# Refining a minibinder against a deazaflavin-dependent oxidoreductase

The target was a nitroreductase family deazaflavin-dependent oxidoreductase from the Terrabacteria group.

Target sequence: MAPRWAMRIVWRVDKLLDRVSGGRIDTRRSMGMSRLFLTTTGRRSGEQREVATFFLPVGAGFAVIPSNVGSDKPPAWWLNLQASPEGSVRIGRAIPRPVLAREATTEEVAELWPRFVTAYPMYARYSEMTTRHIPIVILEPR

Starting binder sequence: NDDDEDKKLEKAFKTFLQFIFEVGEIVKDGDDDFDPSEILKNAGKFLEKEFDNPEIQKELYDIVKDVLTQ

In silico complex, binder last:
Amino acid sequence: MAPRWAMRIVWRVDKLLDRVSGGRIDTRRSMGMSRLFLTTTGRRSGEQREVATFFLPVGAGFAVIPSNVGSDKPPAWWLNLQASPEGSVRIGRAIPRPVLAREATTEEVAELWPRFVTAYPMYARYSEMTTRHIPIVILEPR
Amino acid sequence: NDDDEDKKLEKAFKTFLQFIFEVGEIVKDGDDDFDPSEILKNAGKFLEKEFDNPEIQKELYDIVKDVLTQ
Repeated sequence: MAPRWAMRIVWRVDKLLDRVSGGRIDTRRSMGMSRLFLTTTGRRSGEQREVATFFLPVGAGFAVIPSNVGSDKPPAWWLNLQASPEGSVRIGRAIPRPVLAREATTEEVAELWPRFVTAYPMYARYSEMTTRHIPIVILEPR
Repeated sequence: NDDDEDKKLEKAFKTFLQFIFEVGEIVKDGDDDFDPSEILKNAGKFLEKEFDNPEIQKELYDIVKDVLTQ
């Protein structure tokens, strides 16, 4: 179930899209975007931390991008995984699955980046907002 | 044509939805050292690139502000 704040935001955007398009475009779709819930161990607190992020499936695992909305600093979840690469992933109501994080190889980035930009166009904009290297992170099932 | 304009419009709104969901996650996480002014500046630049209509830009910008103050 999506959080209430997210539902309100989707509703406002859908109404605006409907108005702008004259009713030609579906106003009630996520537009093909899917999020997973990633649990990491806080590098300072030791506590479990959960974040939702967009992803692509890769083999039996997932790829995610620690863009931090274009900030010059990586998101906490990526710093947590660098300190302790064990985590878990849940999609929807599925039982969480254990994963091990690693940075994608250059060859993997070449294959995945165009797919990411097609599915999640804002990642191209984030890369323009910062000079920080934004990796692709592979979450391998374990 | 209308089909191309609809696809461009759909992509622009999809791009905004991605952005706003990710902003919301940062706000709720409470762990990151985020700068609301930086996010708003980047939102303004992104909206100007993706949308021609200033009224639409303003409406979407206001959504970003609302998320940042939740």

All structures and binding outcomes here came from prediction, and none was measured.

## Trial 1: E10F/E50W/D66M

With E10F/E50W/D66M, predicted binding deteriorated versus the starting design, which remained the incumbent. In binder helix 1, F10 kept the contact with target I25 and added S30 and M31. However, W50 in helix 2 lost the salt bridge to target R125, and M66 in helix 3 traded its bridge to target R12 for packing against I9 and R12. Binder K49 also lost its bridge to target E128. The lost charge pairs may have outweighed the new packing, though no replacement was isolated.

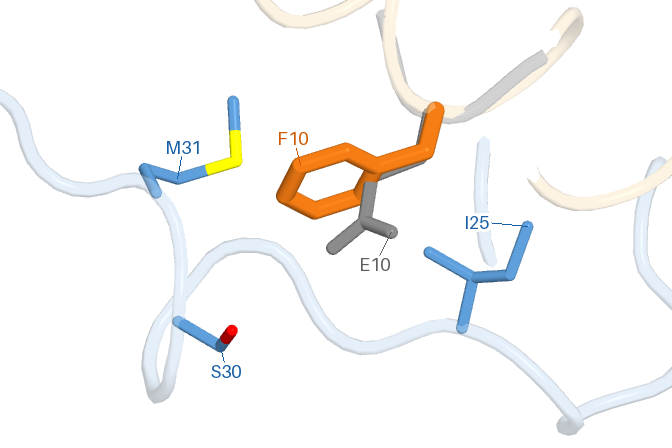
E10F near target I25, S30 and M31, with the old side chain gray, the new one orange and target residues blue. These views use one predicted model apiece and draw its polar contacts as dashes; the text goes by what most predictions agree on, which may be fewer bonds.

## Trial 2: E22D/D32S

E22D/D32S was a probable wash in the prediction and was not kept. The shorter D22 in helix 1 still lay against target F54 and Y126, keeping the hydrogen bond to Y126 but not to Y123. In the binder's loop, S32 gave up a hydrogen bond to the backbone of target A76. Neither lost bond appeared essential.

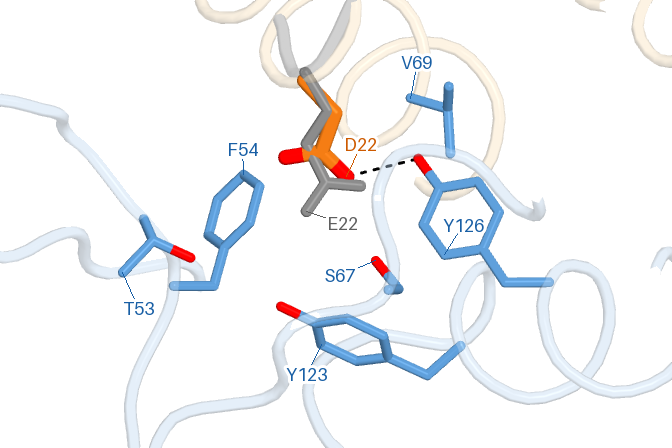
E22D among target F54, Y123 and Y126.

## Trial 3: E59Q

The computed verdict on E59Q was steady binding, so the incumbent stayed. This helix 3 residue still rested against target L16, and its salt bridge to target R19 became a hydrogen bond. A neutral amide apparently served as well as the acid.

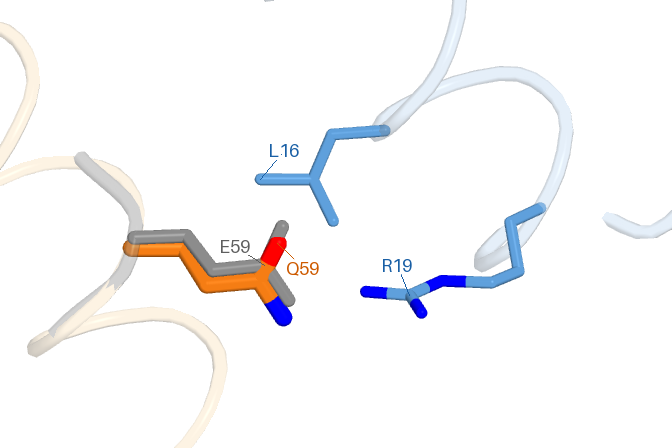
E59Q beside target L16 and R19.

## Trial 4: L9M

The binder bearing L9M was predicted to stick about as well as the incumbent and was set aside. From helix 1, methionine met the same target residues as leucine: L17, V20, S21 and I25. This largely hydrophobic patch seemed to accept either side chain.

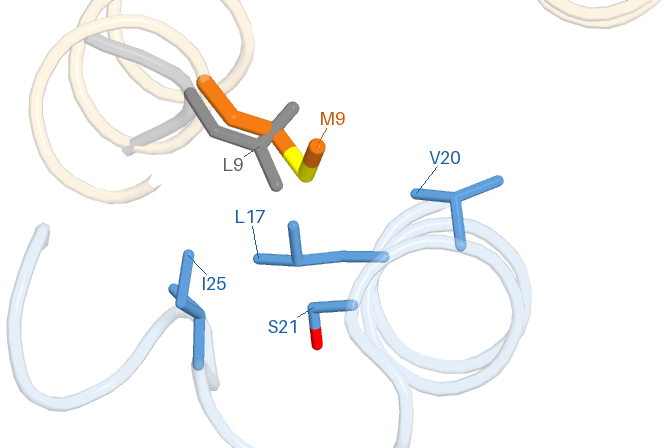
L9M with target L17, V20, S21 and I25.

## Trial 5: E22F

Carrying E22F, the binder was severely impaired in predicted binding and was dropped. E22 had lain against target F54 while hydrogen bonding to Y123 and Y126. The variant could not be placed reliably on the target, so its contacts were unknown. Phenylalanine is bulkier and cannot make those hydrogen bonds, and either property could have mattered.

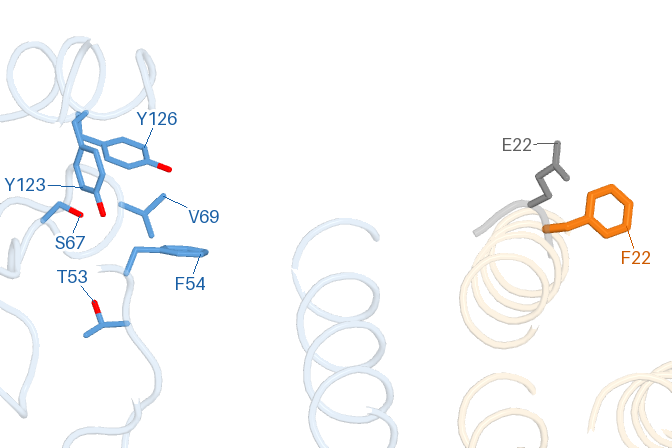
E22F with target F54, V69, Y123 and Y126.

## Trial 6: E22Y/D32Y/I63Y

With E22Y/D32Y/I63Y, modelled binding fell far below that of the incumbent, which stood. Tyrosines replaced the helix 1 acid facing target Y123 and Y126, the loop acid at target A76, and the helix 3 isoleucine against target I9 and R12. No trustworthy complex emerged. Given E22F, a ring at position 22 was the likeliest cause, although the other replacements could have contributed.

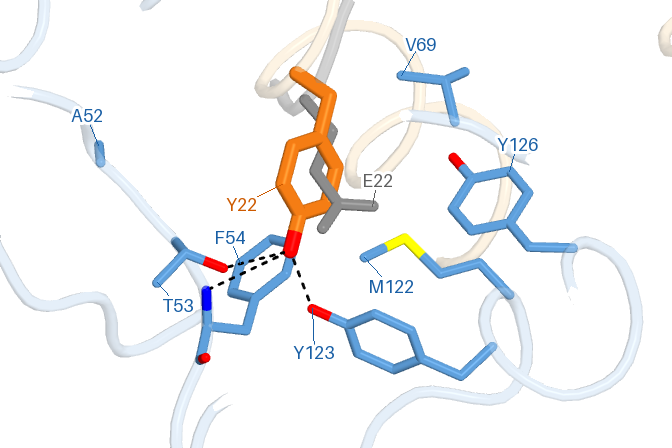
E22Y with target F54, M122, Y123 and Y126.

## Trial 7: E50D/L60V

E50D/L60V came out as a probable wash for predicted binding and was not adopted. D50 in helix 2 preserved the salt bridge to target R125, while the smaller V60 in helix 3 only grazed target L16, where leucine had packed. Both sites seemed to tolerate a shorter side chain of the same chemistry.

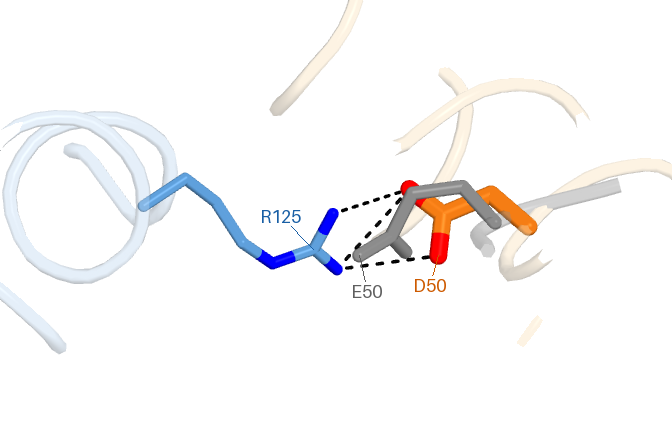
E50D beside target R125.

## Trial 8: T15I/E22F

The predicted verdict on T15I/E22F was greatly worsened binding, and the pair was discarded. T15 in helix 1 had sat against target P121 and M122, but the variant's placement was too uncertain to show what isoleucine did there. E22F alone had caused a large drop, so this result said little about T15I except that it offered no rescue.

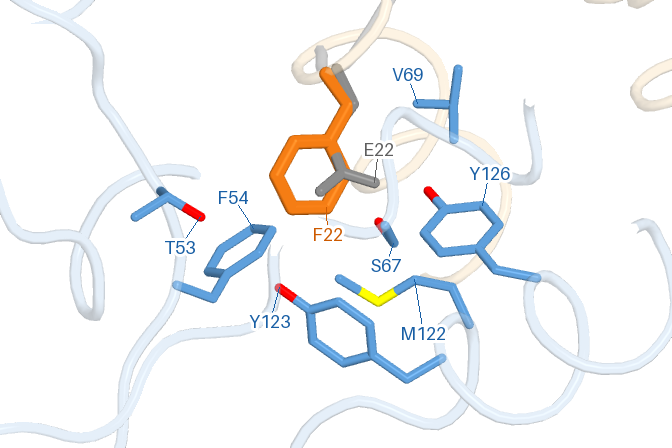
E22F amid target F54, M122, Y123 and Y126.

## Trial 9: D31Q/I56W

The binder bearing D31Q/I56W was expected to hold about as well as the incumbent and did not replace it. Q31 in the loop lost the salt bridge to target R49. W56 in helix 3 covered target L16 and V20, as isoleucine had, so the larger ring found no new partner. Either both changes mattered little or their effects cancelled.

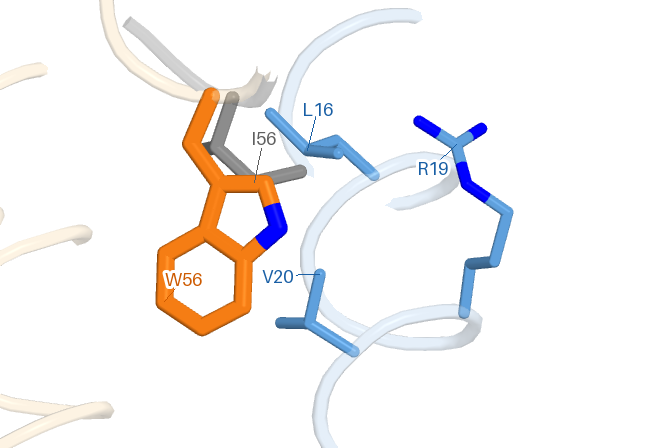
I56W near target L16, R19 and V20.

## Trial 10: D32G/K49L/K65L

Carrying D32G/K49L/K65L, the binder was essentially unchanged in computed binding, and the incumbent remained. G32 released target A76, again suggesting that this loop contact was dispensable. L49 in helix 2 exchanged a salt bridge with target E128 for packing against R125. Position 65 in helix 3 had no persistent target partner as either residue.

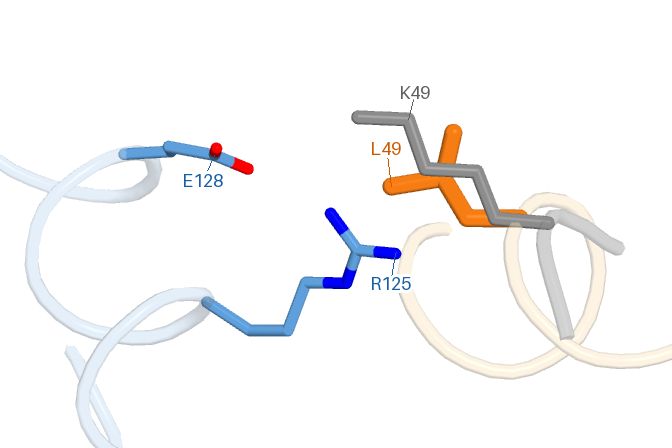
K49L with target R125 and E128.

## Trial 11: E59K

With E59K, predicted binding held steady, and the replacement was not retained. Lysine kept helix 3 in touch with target L16 but lost the salt bridge to R19. Since even charge reversal was tolerated, that bridge probably contributed little.

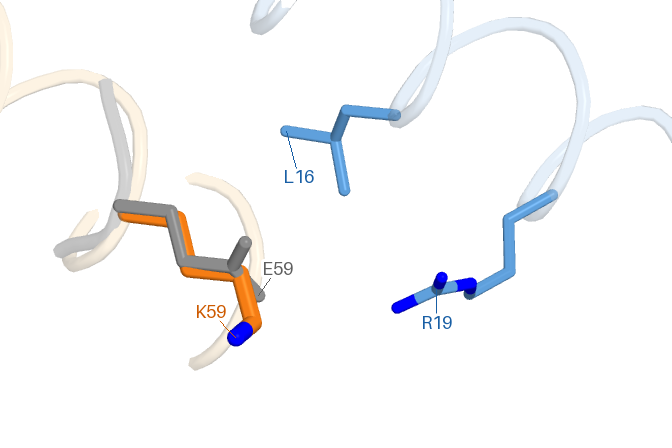
E59K beside target L16 and R19.

## Trial 12: I63A

I63A was another probable wash in the prediction and was left behind. Isoleucine in helix 3 had leaned on target I9 and R12, which alanine scarcely reached. Removing most of the side chain without an evident cost suggested that this packing was secondary.

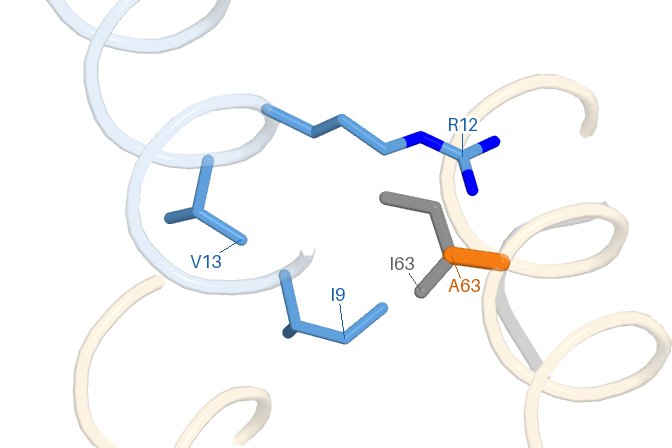
I63A near target I9, R12 and V13.

## Trial 13: Q18V/E25A/I63E

The computed verdict on Q18V/E25A/I63E was worsened binding, leaving the incumbent in place. In helix 1, V18 still met target F54 and M122 but lost Y120 and the hydrogen bond to the M122 backbone. Binder A25 gave up the salt bridge to target R35 and the hydrogen bond to the A52 backbone. E63 in helix 3 left target I9 but gained a bridge to R12. The helix 1 losses plausibly dominated, though their shares could not be separated.

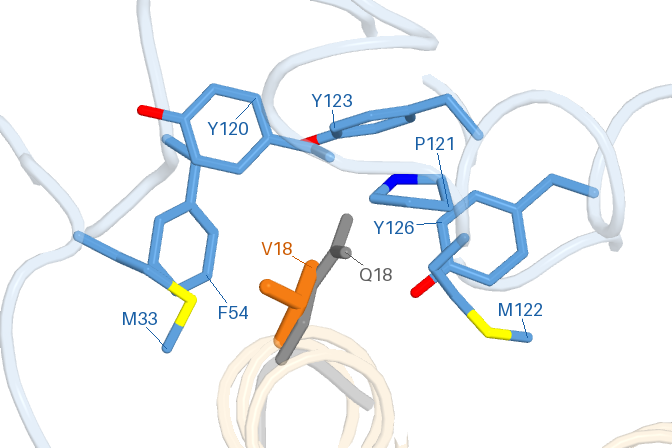
Q18V among target F54, Y120 and M122.

## Trial 14: K14E/Q18M

The binder bearing K14E/Q18M was predicted to stick better and became the new incumbent. In helix 1, M18 lost glutamine's hydrogen bond to the target M122 backbone, but kept packing against F54, Y120 and M122 and added M33. A flexible, nonpolar side chain plausibly suited this aromatic and methionine-rich pocket.

Binder E14 only brushed target M33, whereas lysine had hydrogen bonded to the backbones of target M31 and A119, so its contacts did not explain a gain. Helix 2 also made new contacts with target G70, R125 and M129. Neither replacement could be credited alone.

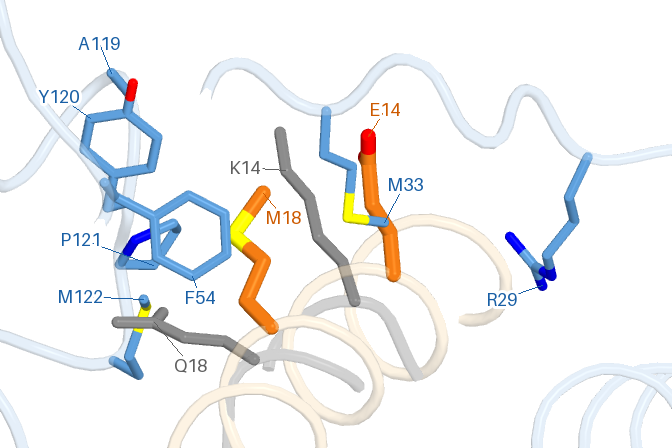
K14E/Q18M with target M33, F54, A119, Y120 and M122.

## Trial 15: V67F

Carrying V67F, the binder was about level with the new incumbent in predicted binding, and the change was not kept. The ring in helix 3 retained target I9 and reached W5, but the extra hydrophobic contact brought no evident benefit.

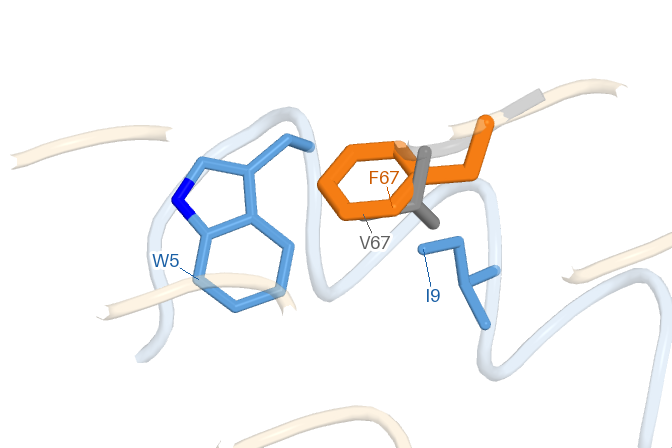
V67F beside target W5 and I9.

## Trial 16: V23T/E38R/D66S

With V23T/E38R/D66S, modelled binding deteriorated, and the incumbent stayed. E38 in helix 2 had hydrogen bonded to target S71 and the D72 backbone. Arginine removed the like-charge pairing with D72 but found no lasting partner. S66 in helix 3 reduced the salt bridge with target R12 to a hydrogen bond, and T23 in helix 1 met target W5 where valine had skimmed V69. The lost polar interactions were a possible cause, with no single replacement identifiable.

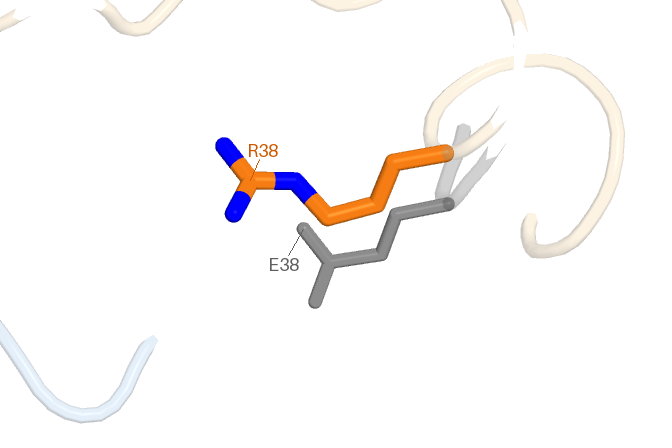
E38R, with the old binder laid onto the new pose and no target residue near enough to draw.

## Trial 17: E22R/E25K

E22R/E25K gave a large predicted impairment and was rejected. In helix 1, E22 had hydrogen bonded to target Y123 and Y126, and E25 had paired with target R35 and the A52 backbone. No dependable binding geometry was found for the variant. Basic side chains presumably could not replace the acids as hydrogen bond acceptors, and binder K25 may have been repelled by target R35.

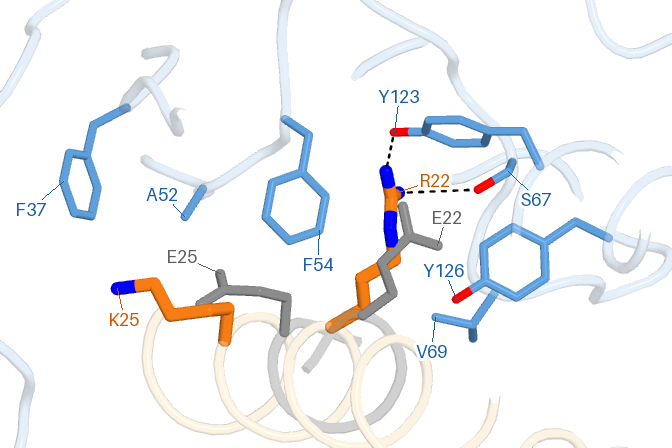
E22R/E25K with target A52, F54, Y123 and Y126.

## Trial 18: E10Y/F21Y/F46W

The predicted verdict on E10Y/F21Y/F46W was improved binding, and all three joined K14E/Q18M in the incumbent. In helix 1, Y10 kept target I25, added R29 and hydrogen bonded to the S30 backbone. Binder Y21 kept target V10 while shifting from A6 and M33 to M31 and R35. W46 in helix 2 covered target M122 and R125, as phenylalanine had. Aromatic rings bearing a polar group may have suited these mixed surfaces of nonpolar side chains and arginines, but the gain belonged to the set.

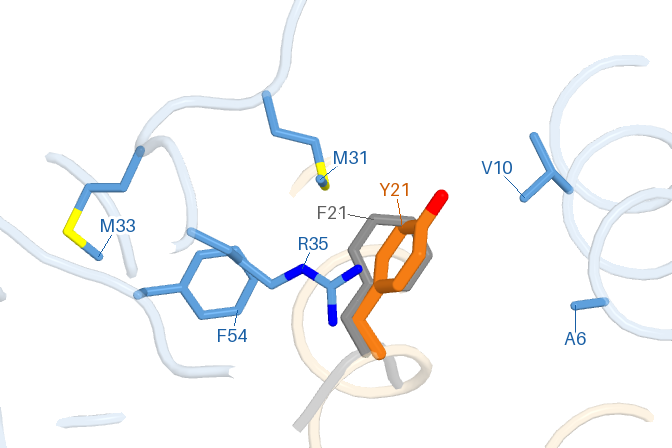
F21Y among target A6, V10, M31, M33 and R35.

## Trial 19: K45Q

The binder bearing K45Q was predicted to stick better than the incumbent and succeeded it. Lysine in helix 2 had made no consistent target contact, whereas glutamine hydrogen bonded to target R125. This replacement came alone, so the gain was its own. It probably helped by offering the arginine an acceptor and removing a nearby positive charge.

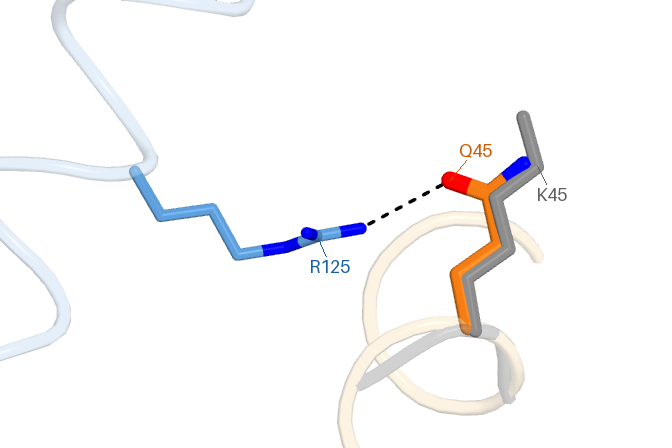
K45Q beside target R125.

## The final design and what the target wants

The best design carried E10Y/K14E/Q18M/F21Y/K45Q/F46W. It was predicted to bind far better than the start, with a confidently modelled interface.

Final binder sequence: NDDDEDKKLYKAFETFLMFIYEVGEIVKDGDDDFDPSEILKNAGQWLEKEFDNPEIQKELYDIVKDVLTQ

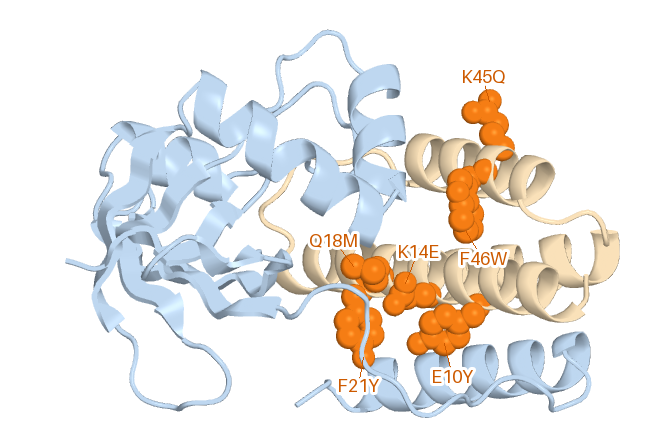
The final complex, with the target pale blue, the binder pale orange and side chains differing from the start as orange spheres.

The predictions favored an interface carried by binder helix 1, most clearly an acid at position 22. In the final model, E22 lay against target F54 and hydrogen bonded to Y120 and Y126. Aspartate was tolerated, but every design with an aromatic residue or arginine there fared far worse. Around it, the favored binder had methionine at 18 (introduced with E14) in the target's M33/F54/Y120 pocket, tyrosines at 10 and 21, leucine or methionine at 9, and glutamate at 25 facing the target A52 backbone.

On helix 2, the predictions favored a neutral hydrogen bond partner at 45 for target R125 and an aromatic ring at 46 over target M122 and R125. Loop position 32 and helix 3 positions 56, 59, 60, 63 and 67 were more forgiving, and extra bulk at 56 or 67 brought no evident gain. Beyond protecting position 22, the predictions argued against stripping the acids from binder positions 25, 38, 50 and 66, although that warning rested only on combined replacements.